A nanobody against a DUF35 domain protein, replacement by replacement

The starting design is a 117-residue nanobody set against a DUF35 domain-containing protein from Micromonosporaceae. Its CDR3 loop lies across the target's strands and the neighbouring helices, CDR1 meets the helical side, and CDR2 and part of the framework reach over the strands and nearby loops.

The target sequence is: MDAGRVWRLYHRGELVGEIDEQSHDFPWTYGRFRPLPGFEPLRPLFVARSAALDADDDETMIRIGDEIRAAVTMTHPDGRPVAEFLLSIEDDEAGFRWHDEPFEDG

The starting nanobody is: EVQLVESGGGLVQPGGSLTLSCAASGFTFSSRDMAWYRQAPGKKRELVAYITRGGYADYMKSVKGRFTISRDNAKNSVYLQMNSLRAEDTAVYYCAAFLFIGNPDYWGQGTLVTVSS

In silico complex, binder last:
């Protein structure tokens, strides 16, 4: 268990939340989400995406996912920026995957 | 209706190569992370390779350097180039699509790869 690794979320340069890394199930990373007050304006997007997922509303889920990616930036535990990510936050649980640089096919 | 249809499996000798293909329909292919999984007899199904909607690829340790996943969004297809095949690569290979984070939401029927002398 890698309890010391903390990923950080920013909105317009302000820290809005932290994810305490807990487990991995390749390609996914899971952790405990701790919101800061600046996260509250973003919370409706995450709630709406979960609702779209539950309703099998694929188009809405994709659209909201893109809105989240436009509004949020993410950093590694060591502070390096994440180049691309897919991020889920439901209550105090986070799930995500990421990559840092263009990757040449294998 | 969502469909993932694999092809390209078969019998091959150790050291040989195969290309698996997966044709997708019934969902917005270009917006989905995709993967190849495999399941050998008596073993759990395991993720072999995944590719993000943006083309970033990664692999399980035992196939890295030997297998290459790729996608063609214009053809709604994902591929797995398998080189330097070994007996332990013998399995049914499944194409899978992720609607979101977690287990894949859509699965193909599988295509058998047998690596044998």
């Amino acid at each position: 268990m890698d309890a010391g690794r903390v990923w950080r979320l920013y909105h317009r340069g302000e820290l809005v939340g932290e994810i305490d890394e807990q487990s991995h199930d390749f390609p996914w990373t899971y952790g405990r989400f701790r919101p800061l007050p600046g996260f509250e304006p973003l919370r409706p997007l995450f709630v709406a995406r979960s609702a779209a997922l539950d309703a099998d509303d694929d188009e809405t889920m994709i659209r909201i996912g893109d809105e989240i990616r436009a509004a949020v930036t993410m950093t590694h535990p060591d502070g390096r920026p994440v180049a691309e990510f897919l991020l889920s936050i439901e209550d105090d649980e986070a799930g995500f995957r990421w990559h840092d640089e263009p990757f040449e096919d294998g | 209706e969502v469909q993932l249809v694999e092809s390209g499996g078969g019998l091959v000798q150790p050291g040989g190569s195969l290309t698996l293909s997966c044709a997708a329909s019934g969902f917005t292919f270009s917006s989905r992370d995709m993967a190849w999984y495999r399941q050998a007899p008596g073993k759990k199904r395991e993720l072999v390779a995944y590719i993000t909607r943006g083309g970033y690829a990664d692999y399980m340790k035992s196939v890295k350097g030997r297998f290459t996943i790729s996608r063609d969004n214009a053809k709604n297809s994902v591929y797995l180039q398998m080189n330097s095949l070994r007996a332990e690569d013998t399995a049914v290979y499944y194409c899978a699509a992720f609607l979101f984070i977690g287990n894949p939401d859509y699965w193909g029927q599988g295509t058998l790869v047998t690596v044998s002398s």

Residues are numbered sequentially along each chain, not by an antibody scheme. In CDR3, Phe98 through Ile101 form a hydrophobic stretch over target residues including Trp28, Leu53, Met61 and Leu86. In CDR1, Arg32 and Asp33 make salt bridges with target Asp58 and Arg97, respectively. All structures and outcomes here come from a prediction model, with no assay behind them. Every replacement is in the nanobody, and each mutant is built on and compared with the incumbent, the best design so far.

The first mutant, p.Tyr56Ser, removes a CDR2 ring that rests against target His99. It ranks about the same, so the starting design stays. Serine still touches His99 and hydrogen bonds to target Glu84 and the backbone of Glu101, which may simply offset the lost aromatic surface.

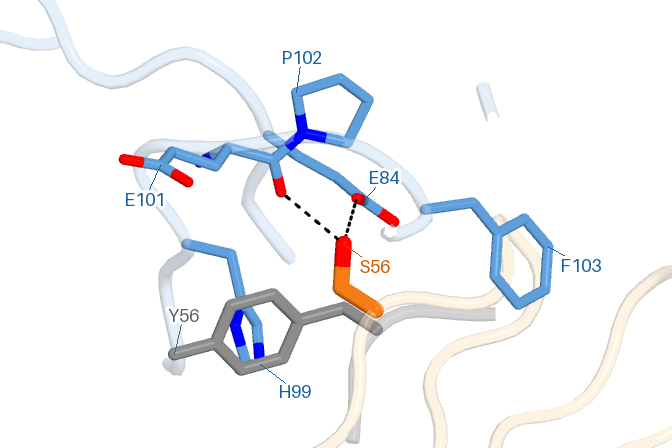
The p.Tyr56Ser replacement, with the old side chain in gray, the new one in orange, and target residues including Glu84, His99 and Glu101 in blue. In every panel, a dashed line is a polar contact in that particular model; the text counts only contacts that most of the models share.

In CDR3, p.Ile101Pro changes a residue lying against target Trp28, Tyr30, Leu86, Leu87, Ser88 and Gly95. This is predicted to improve binding and is carried forward. Proline covers much the same patch, trading Tyr30 for Phe96. Its ring restricts the backbone, perhaps holding the loop in a shape that suits these strands.

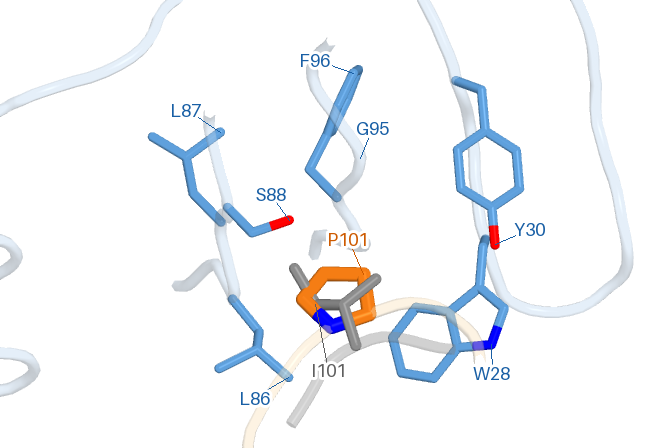
The p.Ile101Pro site among target Trp28, Tyr30, Leu86 and Phe96.

Nanobody Phe98 leans on target Trp28, and p.Phe98Lys substitutes a flexible, charged chain. The mutant ranks far lower and is dropped. No reliable bound arrangement emerges, so its contacts are unknown, but a charge is probably costly in this hydrophobic spot.

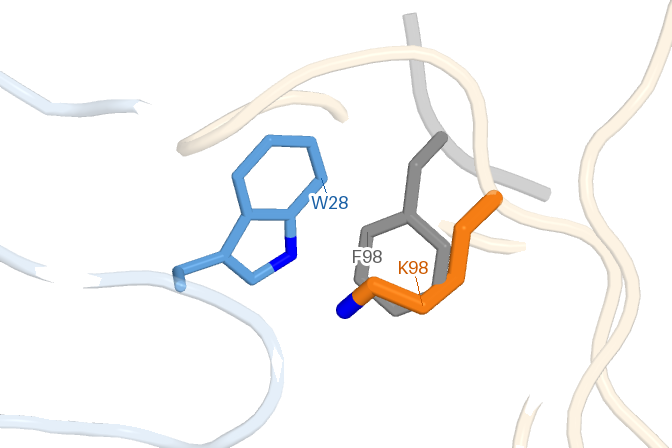
The p.Phe98Lys site beside target Trp28.

With p.Phe100Leu, a smaller aliphatic side chain replaces a CDR3 ring touching target Arg49, Leu53 and Met61. The result is expected to be a stronger binder and becomes the incumbent. Leucine contacts target Arg49 and Ser88, while nanobody Leu99 shifts from target Ile62 to Leu53. Less bulk may let the loop settle more comfortably against the helices.

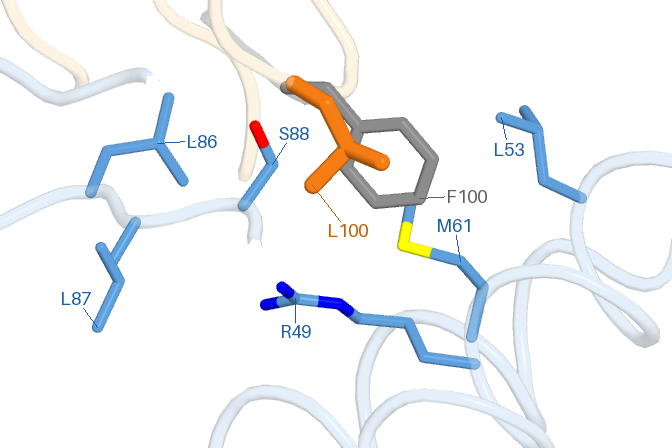
A view of p.Phe100Leu with target Arg49, Leu53, Met61 and Ser88.

At the same position, p.Leu100Tyr puts a hydroxyl-bearing ring where leucine meets target Arg49 and Ser88. It ranks worse, and leucine stays. Tyrosine adds target Leu53, Met61 and a hydrogen bond to Glu90, but nanobody Thr28 loses its hydrogen bonds to target Asp58 amid other rearrangements. Accommodating the ring may cost more than its contacts return.

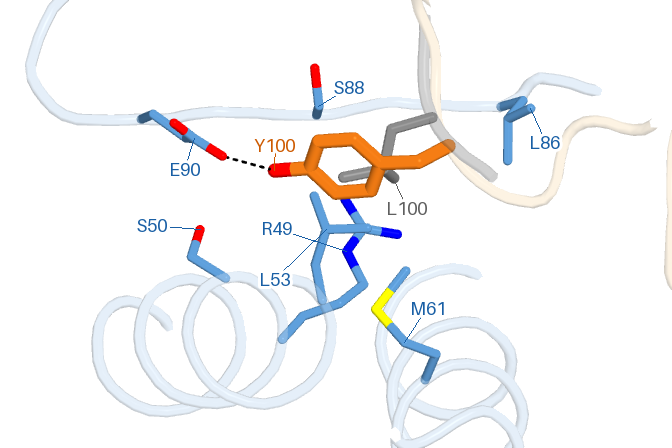
The p.Leu100Tyr site with target Arg49, Leu53, Met61 and Glu90.

Next, p.Pro101Tyr replaces the proline nestled against target Trp28, Leu86, Gly95 and their strand neighbours. It is predicted to impair binding severely and is discarded. The complex cannot be modelled with confidence. Tyrosine is plausibly too large for a site that accepts isoleucine and favors proline.

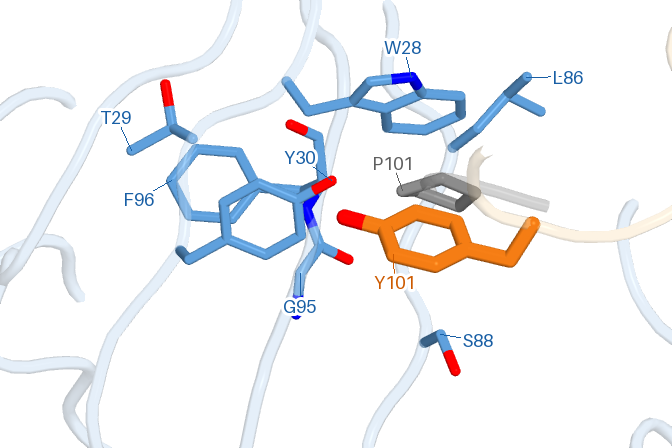
A view of p.Pro101Tyr with target Trp28, Tyr30, Leu86 and Gly95.

In CDR2, p.Tyr50Asn shortens a residue that touches target Pro27 and Trp28 and hydrogen bonds to Arg97. The ranking hardly moves, and the incumbent stands. Asparagine retains only Pro27, suggesting that the tyrosine's other contacts are dispensable.

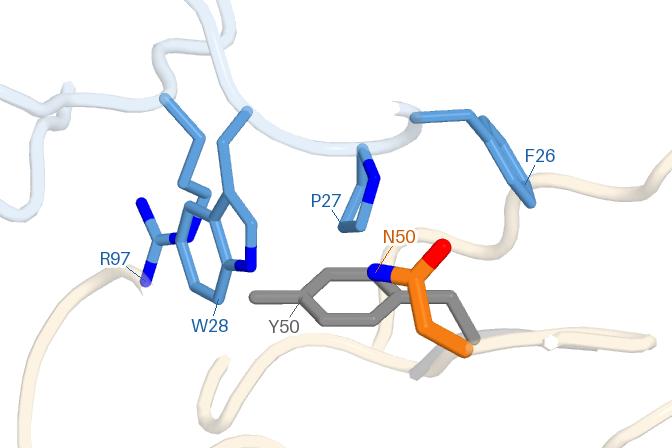
The p.Tyr50Asn site near target Phe26, Pro27, Trp28 and Arg97.

The replacement p.Thr28Ser takes a methyl group from a CDR1 residue that hydrogen bonds to target Asp58 and touches Ile62. This mutant ranks about level and is not kept. Serine only grazes those partners, so this position appears to contribute little.

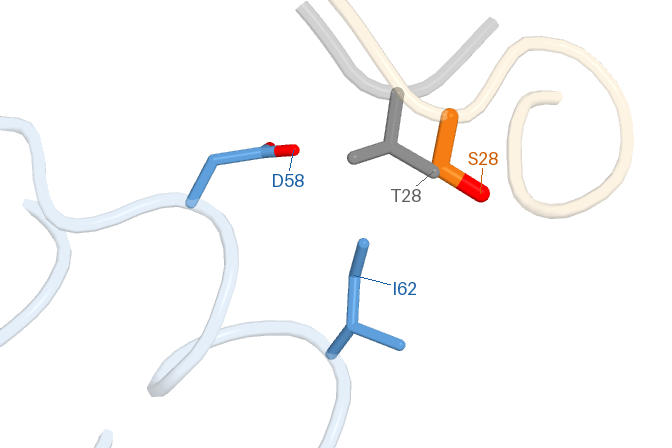
The p.Thr28Ser site with target Asp58 and Ile62.

Also in CDR1, p.Arg32Tyr exchanges the arginine paired with target Asp58 for a neutral aromatic residue. It ranks higher and takes over as the incumbent. Tyr32 hydrogen bonds to that aspartate, as does nanobody Tyr106, while Thr28 lets go. Nanobody Leu99 and Leu100 gain contact with target Ile62 and Met61, respectively, so the benefit may come from a broader resettling against the helix.

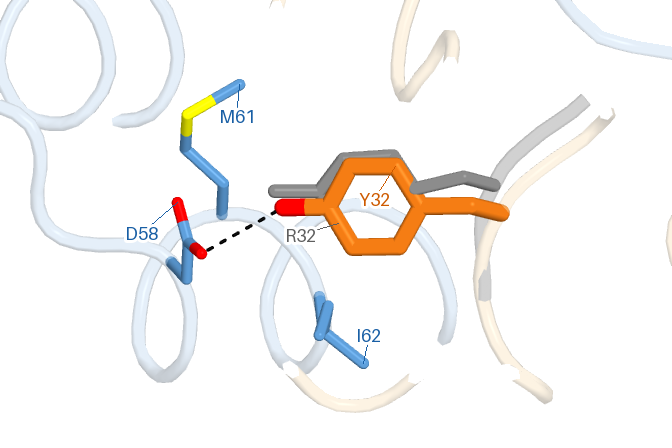
A view of p.Arg32Tyr beside target Asp58, Met61 and Ile62.

A double mutant combines p.Thr52Asp, at a CDR2 residue touching target Arg97, with p.Leu100Tyr, where leucine now meets target Arg49 and Met61. It is expected to be a weaker binder, and neither replacement is kept. Asp52 stays against Arg97 and hydrogen bonds to target His99, while Tyr100 again reaches target Glu90. The earlier tyrosine result makes that ring a likely contributor, but the aspartate's own effect is unresolved.

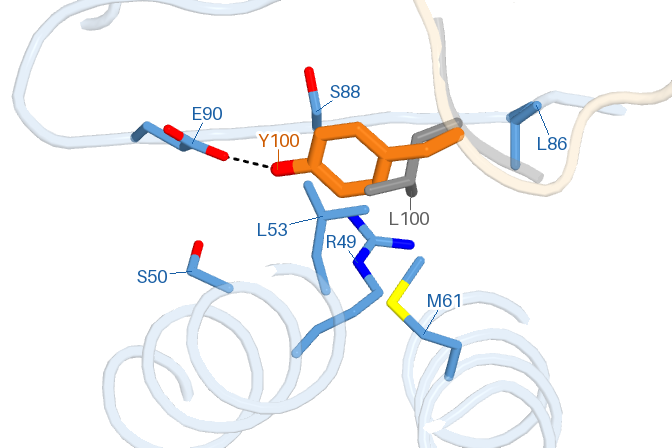
The p.Leu100Tyr part of the pair, with target Arg49, Met61, Ser88 and Glu90.

Gly102 in CDR3 hydrogen bonds through its backbone to target Trp28, and p.Gly102Ser gives it a small side chain. The mutant ranks far worse, so glycine remains. Serine loses the bond and scarcely reaches Trp28. The loop may need a backbone conformation or close approach that glycine alone allows.

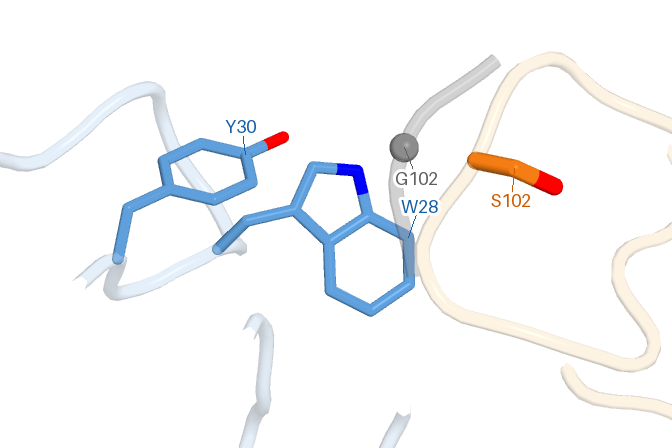
The p.Gly102Ser site beside target Trp28 and Tyr30.

Another pair, p.Thr52Ile and p.Gly102Ala, alters the threonine next to target Arg97 and the glycine bonded to target Trp28. Together they are predicted to impair binding greatly and are set aside. There is no trustworthy pose to inspect. Losing glycine could explain this, as with serine, though isoleucine may share the blame.

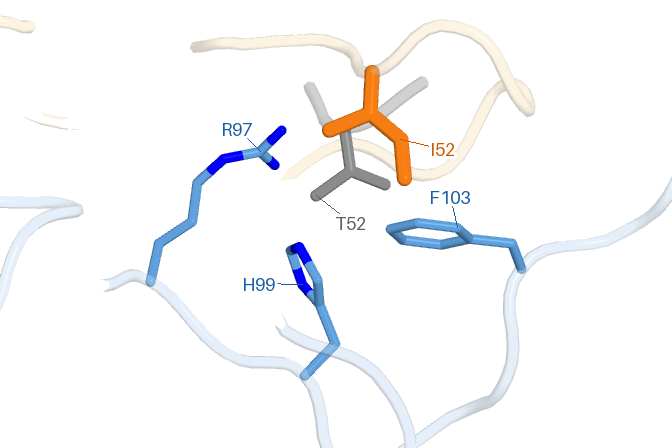
The p.Thr52Ile part of the pair, with target Arg97, His99 and Phe103.

In CDR1, p.Asp33Asn neutralizes the partner of target Arg97 while nearly preserving its shape. It ranks far lower, leaving the incumbent in place. Asparagine merely brushes target Leu86, and Arg97 leaves nanobody Thr52 and pairs with the nanobody's own Asp58. That substitute salt bridge apparently cannot compensate.

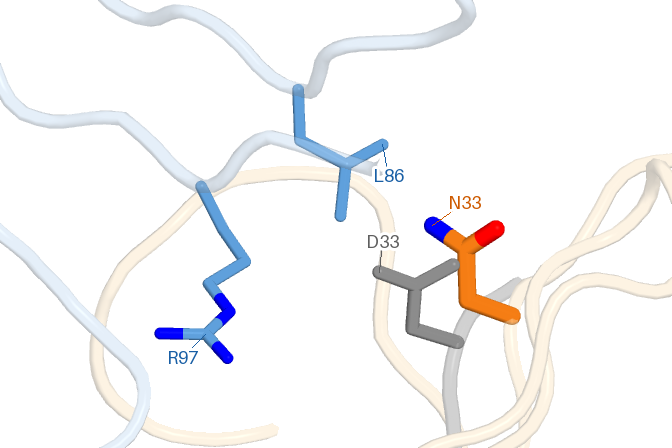
The p.Asp33Asn site with target Leu86 and Arg97.

With p.Asp33Pro, the same salt-bridging aspartate becomes a rigid, nonpolar residue. This mutant is expected to be a much weaker binder and is dropped. Proline sits against target Leu86, and target Arg97 again turns to nanobody Asp58. Such different replacements giving similar results point to the missing negative charge.

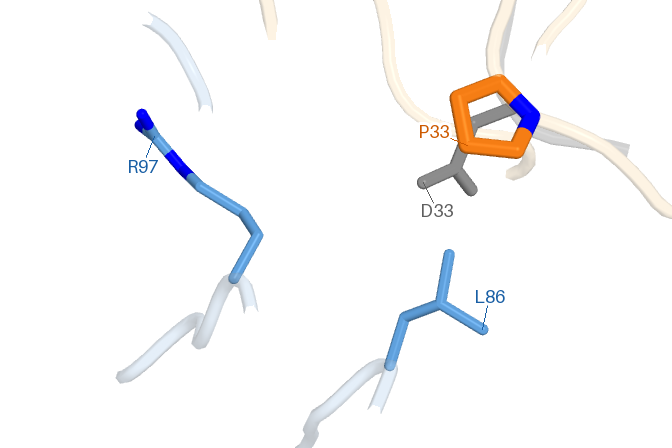
A view of p.Asp33Pro with target Leu86 and Arg97.

Back in CDR3, p.Phe98Leu swaps the ring against target Trp28 for an aliphatic group. It ranks lower, so phenylalanine stays. Leucine still touches Trp28, and the setback is smaller than with lysine. Hydrophobicity seems to do part of the job, with a broad aromatic face doing it better.

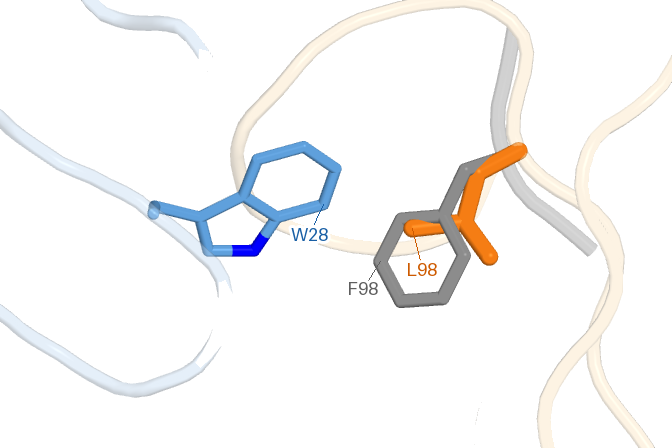
The p.Phe98Leu site next to target Trp28.

Farther along CDR3, p.Tyr106Lys changes a residue that hydrogen bonds to target Asp58. The replacement is predicted to improve binding and joins the incumbent. Lysine makes a salt bridge with the same aspartate, probably a better match for this acidic stretch than a neutral hydroxyl.

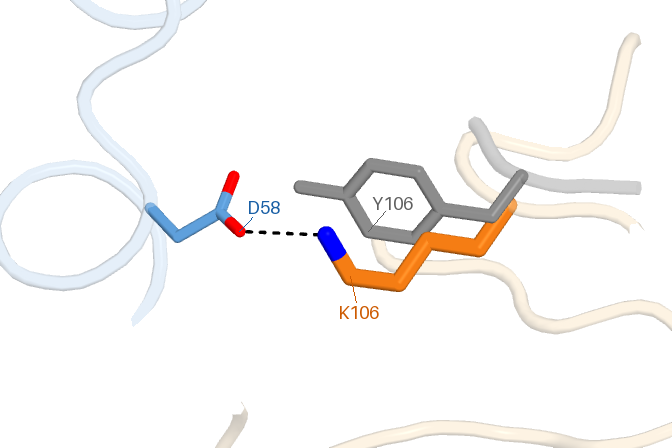
The p.Tyr106Lys site beside target Asp58.

The replacement p.Leu100Gln brings a polar amide to the CDR3 position touching target Arg49 and Met61. The ranking is essentially unchanged, and leucine is retained. Glutamine contacts target Leu53 and Met61, while the backbone of nanobody Leu99 hydrogen bonds to Arg49. Avoiding a bulky ring seems to matter more here than being hydrophobic.

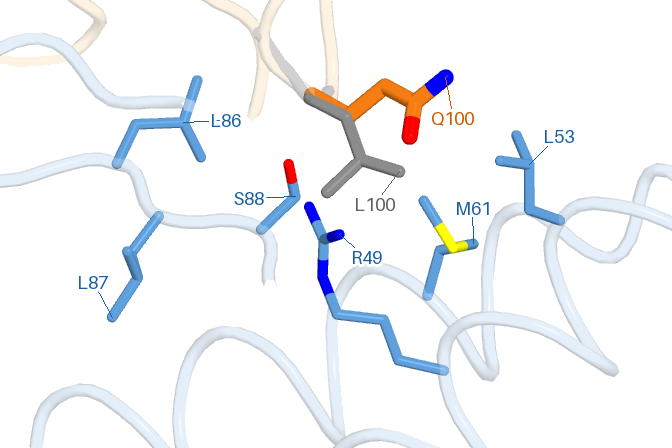
A view of p.Leu100Gln with target Arg49, Leu53 and Met61.

The pair p.Gly54Met and p.Asp105Arg changes a CDR2 glycine with no persistent target contact and a CDR3 aspartate that only skims target Leu53. The mutant ranks better, and both replacements are kept. Met54 rests against target Glu84, while Arg105 lies along target Leu53 and Met61 and forms salt bridges with target Asp56 and Asp58. Reversing a charge beside an acidic loop is an appealing explanation, but neither replacement is tested alone.

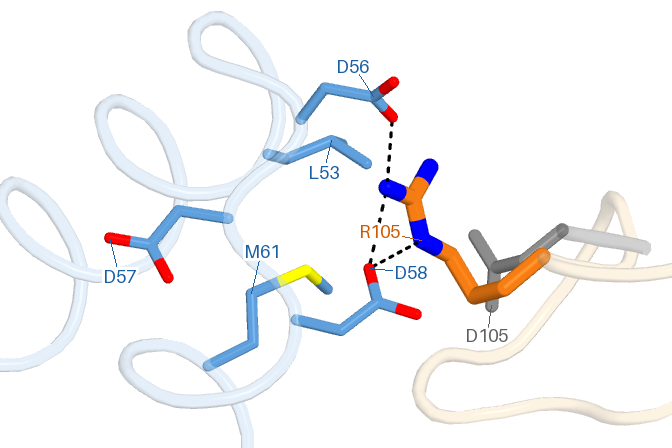
The p.Asp105Arg part of the pair, with target Leu53, Asp56, Asp58 and Met61.

That mutant is the best design overall and ranks far higher than the start, with a confidently predicted interface. It carries p.Arg32Tyr, p.Gly54Met, p.Phe100Leu, p.Ile101Pro, p.Asp105Arg and p.Tyr106Lys.

Its sequence is: EVQLVESGGGLVQPGGSLTLSCAASGFTFSSYDMAWYRQAPGKKRELVAYITRMGYADYMKSVKGRFTISRDNAKNSVYLQMNSLRAEDTAVYYCAAFLLPGNPRKWGQGTLVTVSS

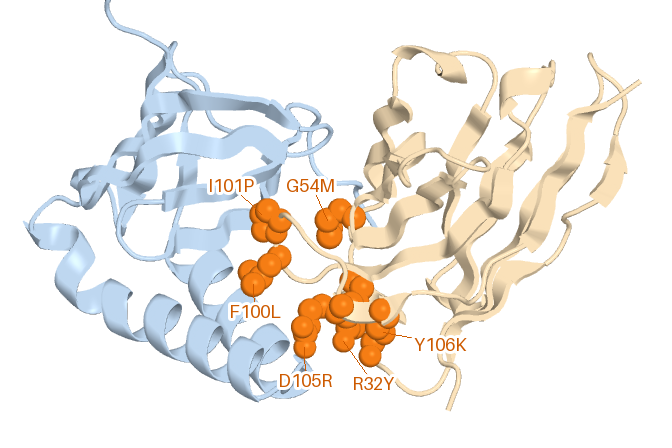
The whole final complex, with the target in pale blue, the nanobody in pale orange, and side chains that differ from the start as orange spheres.

Against this target, the predictions favor a CDR3 shaped closely around target Trp28 and the adjoining strands: an aromatic ring at nanobody position 98, a compact proline at 101 and glycine at 102. At position 100 they prefer a medium-sized, nonaromatic side chain such as leucine or glutamine. They also favor well-placed charges, with nanobody Asp33 facing target Arg97 and positive side chains facing the target's acidic Asp56 to Asp58 loop. Lys106 has direct support, while Arg105 is supported only together with Met54. Positive charge is not preferred everywhere near that loop, since tyrosine outranks arginine at position 32.

Nanobody positions 28, 50 and 56 each tolerate the smaller polar residue tried there. The predictions argue against neutralizing Asp33, putting lysine or leucine at 98, placing large rings at 100 or 101, and giving Gly102 a side chain.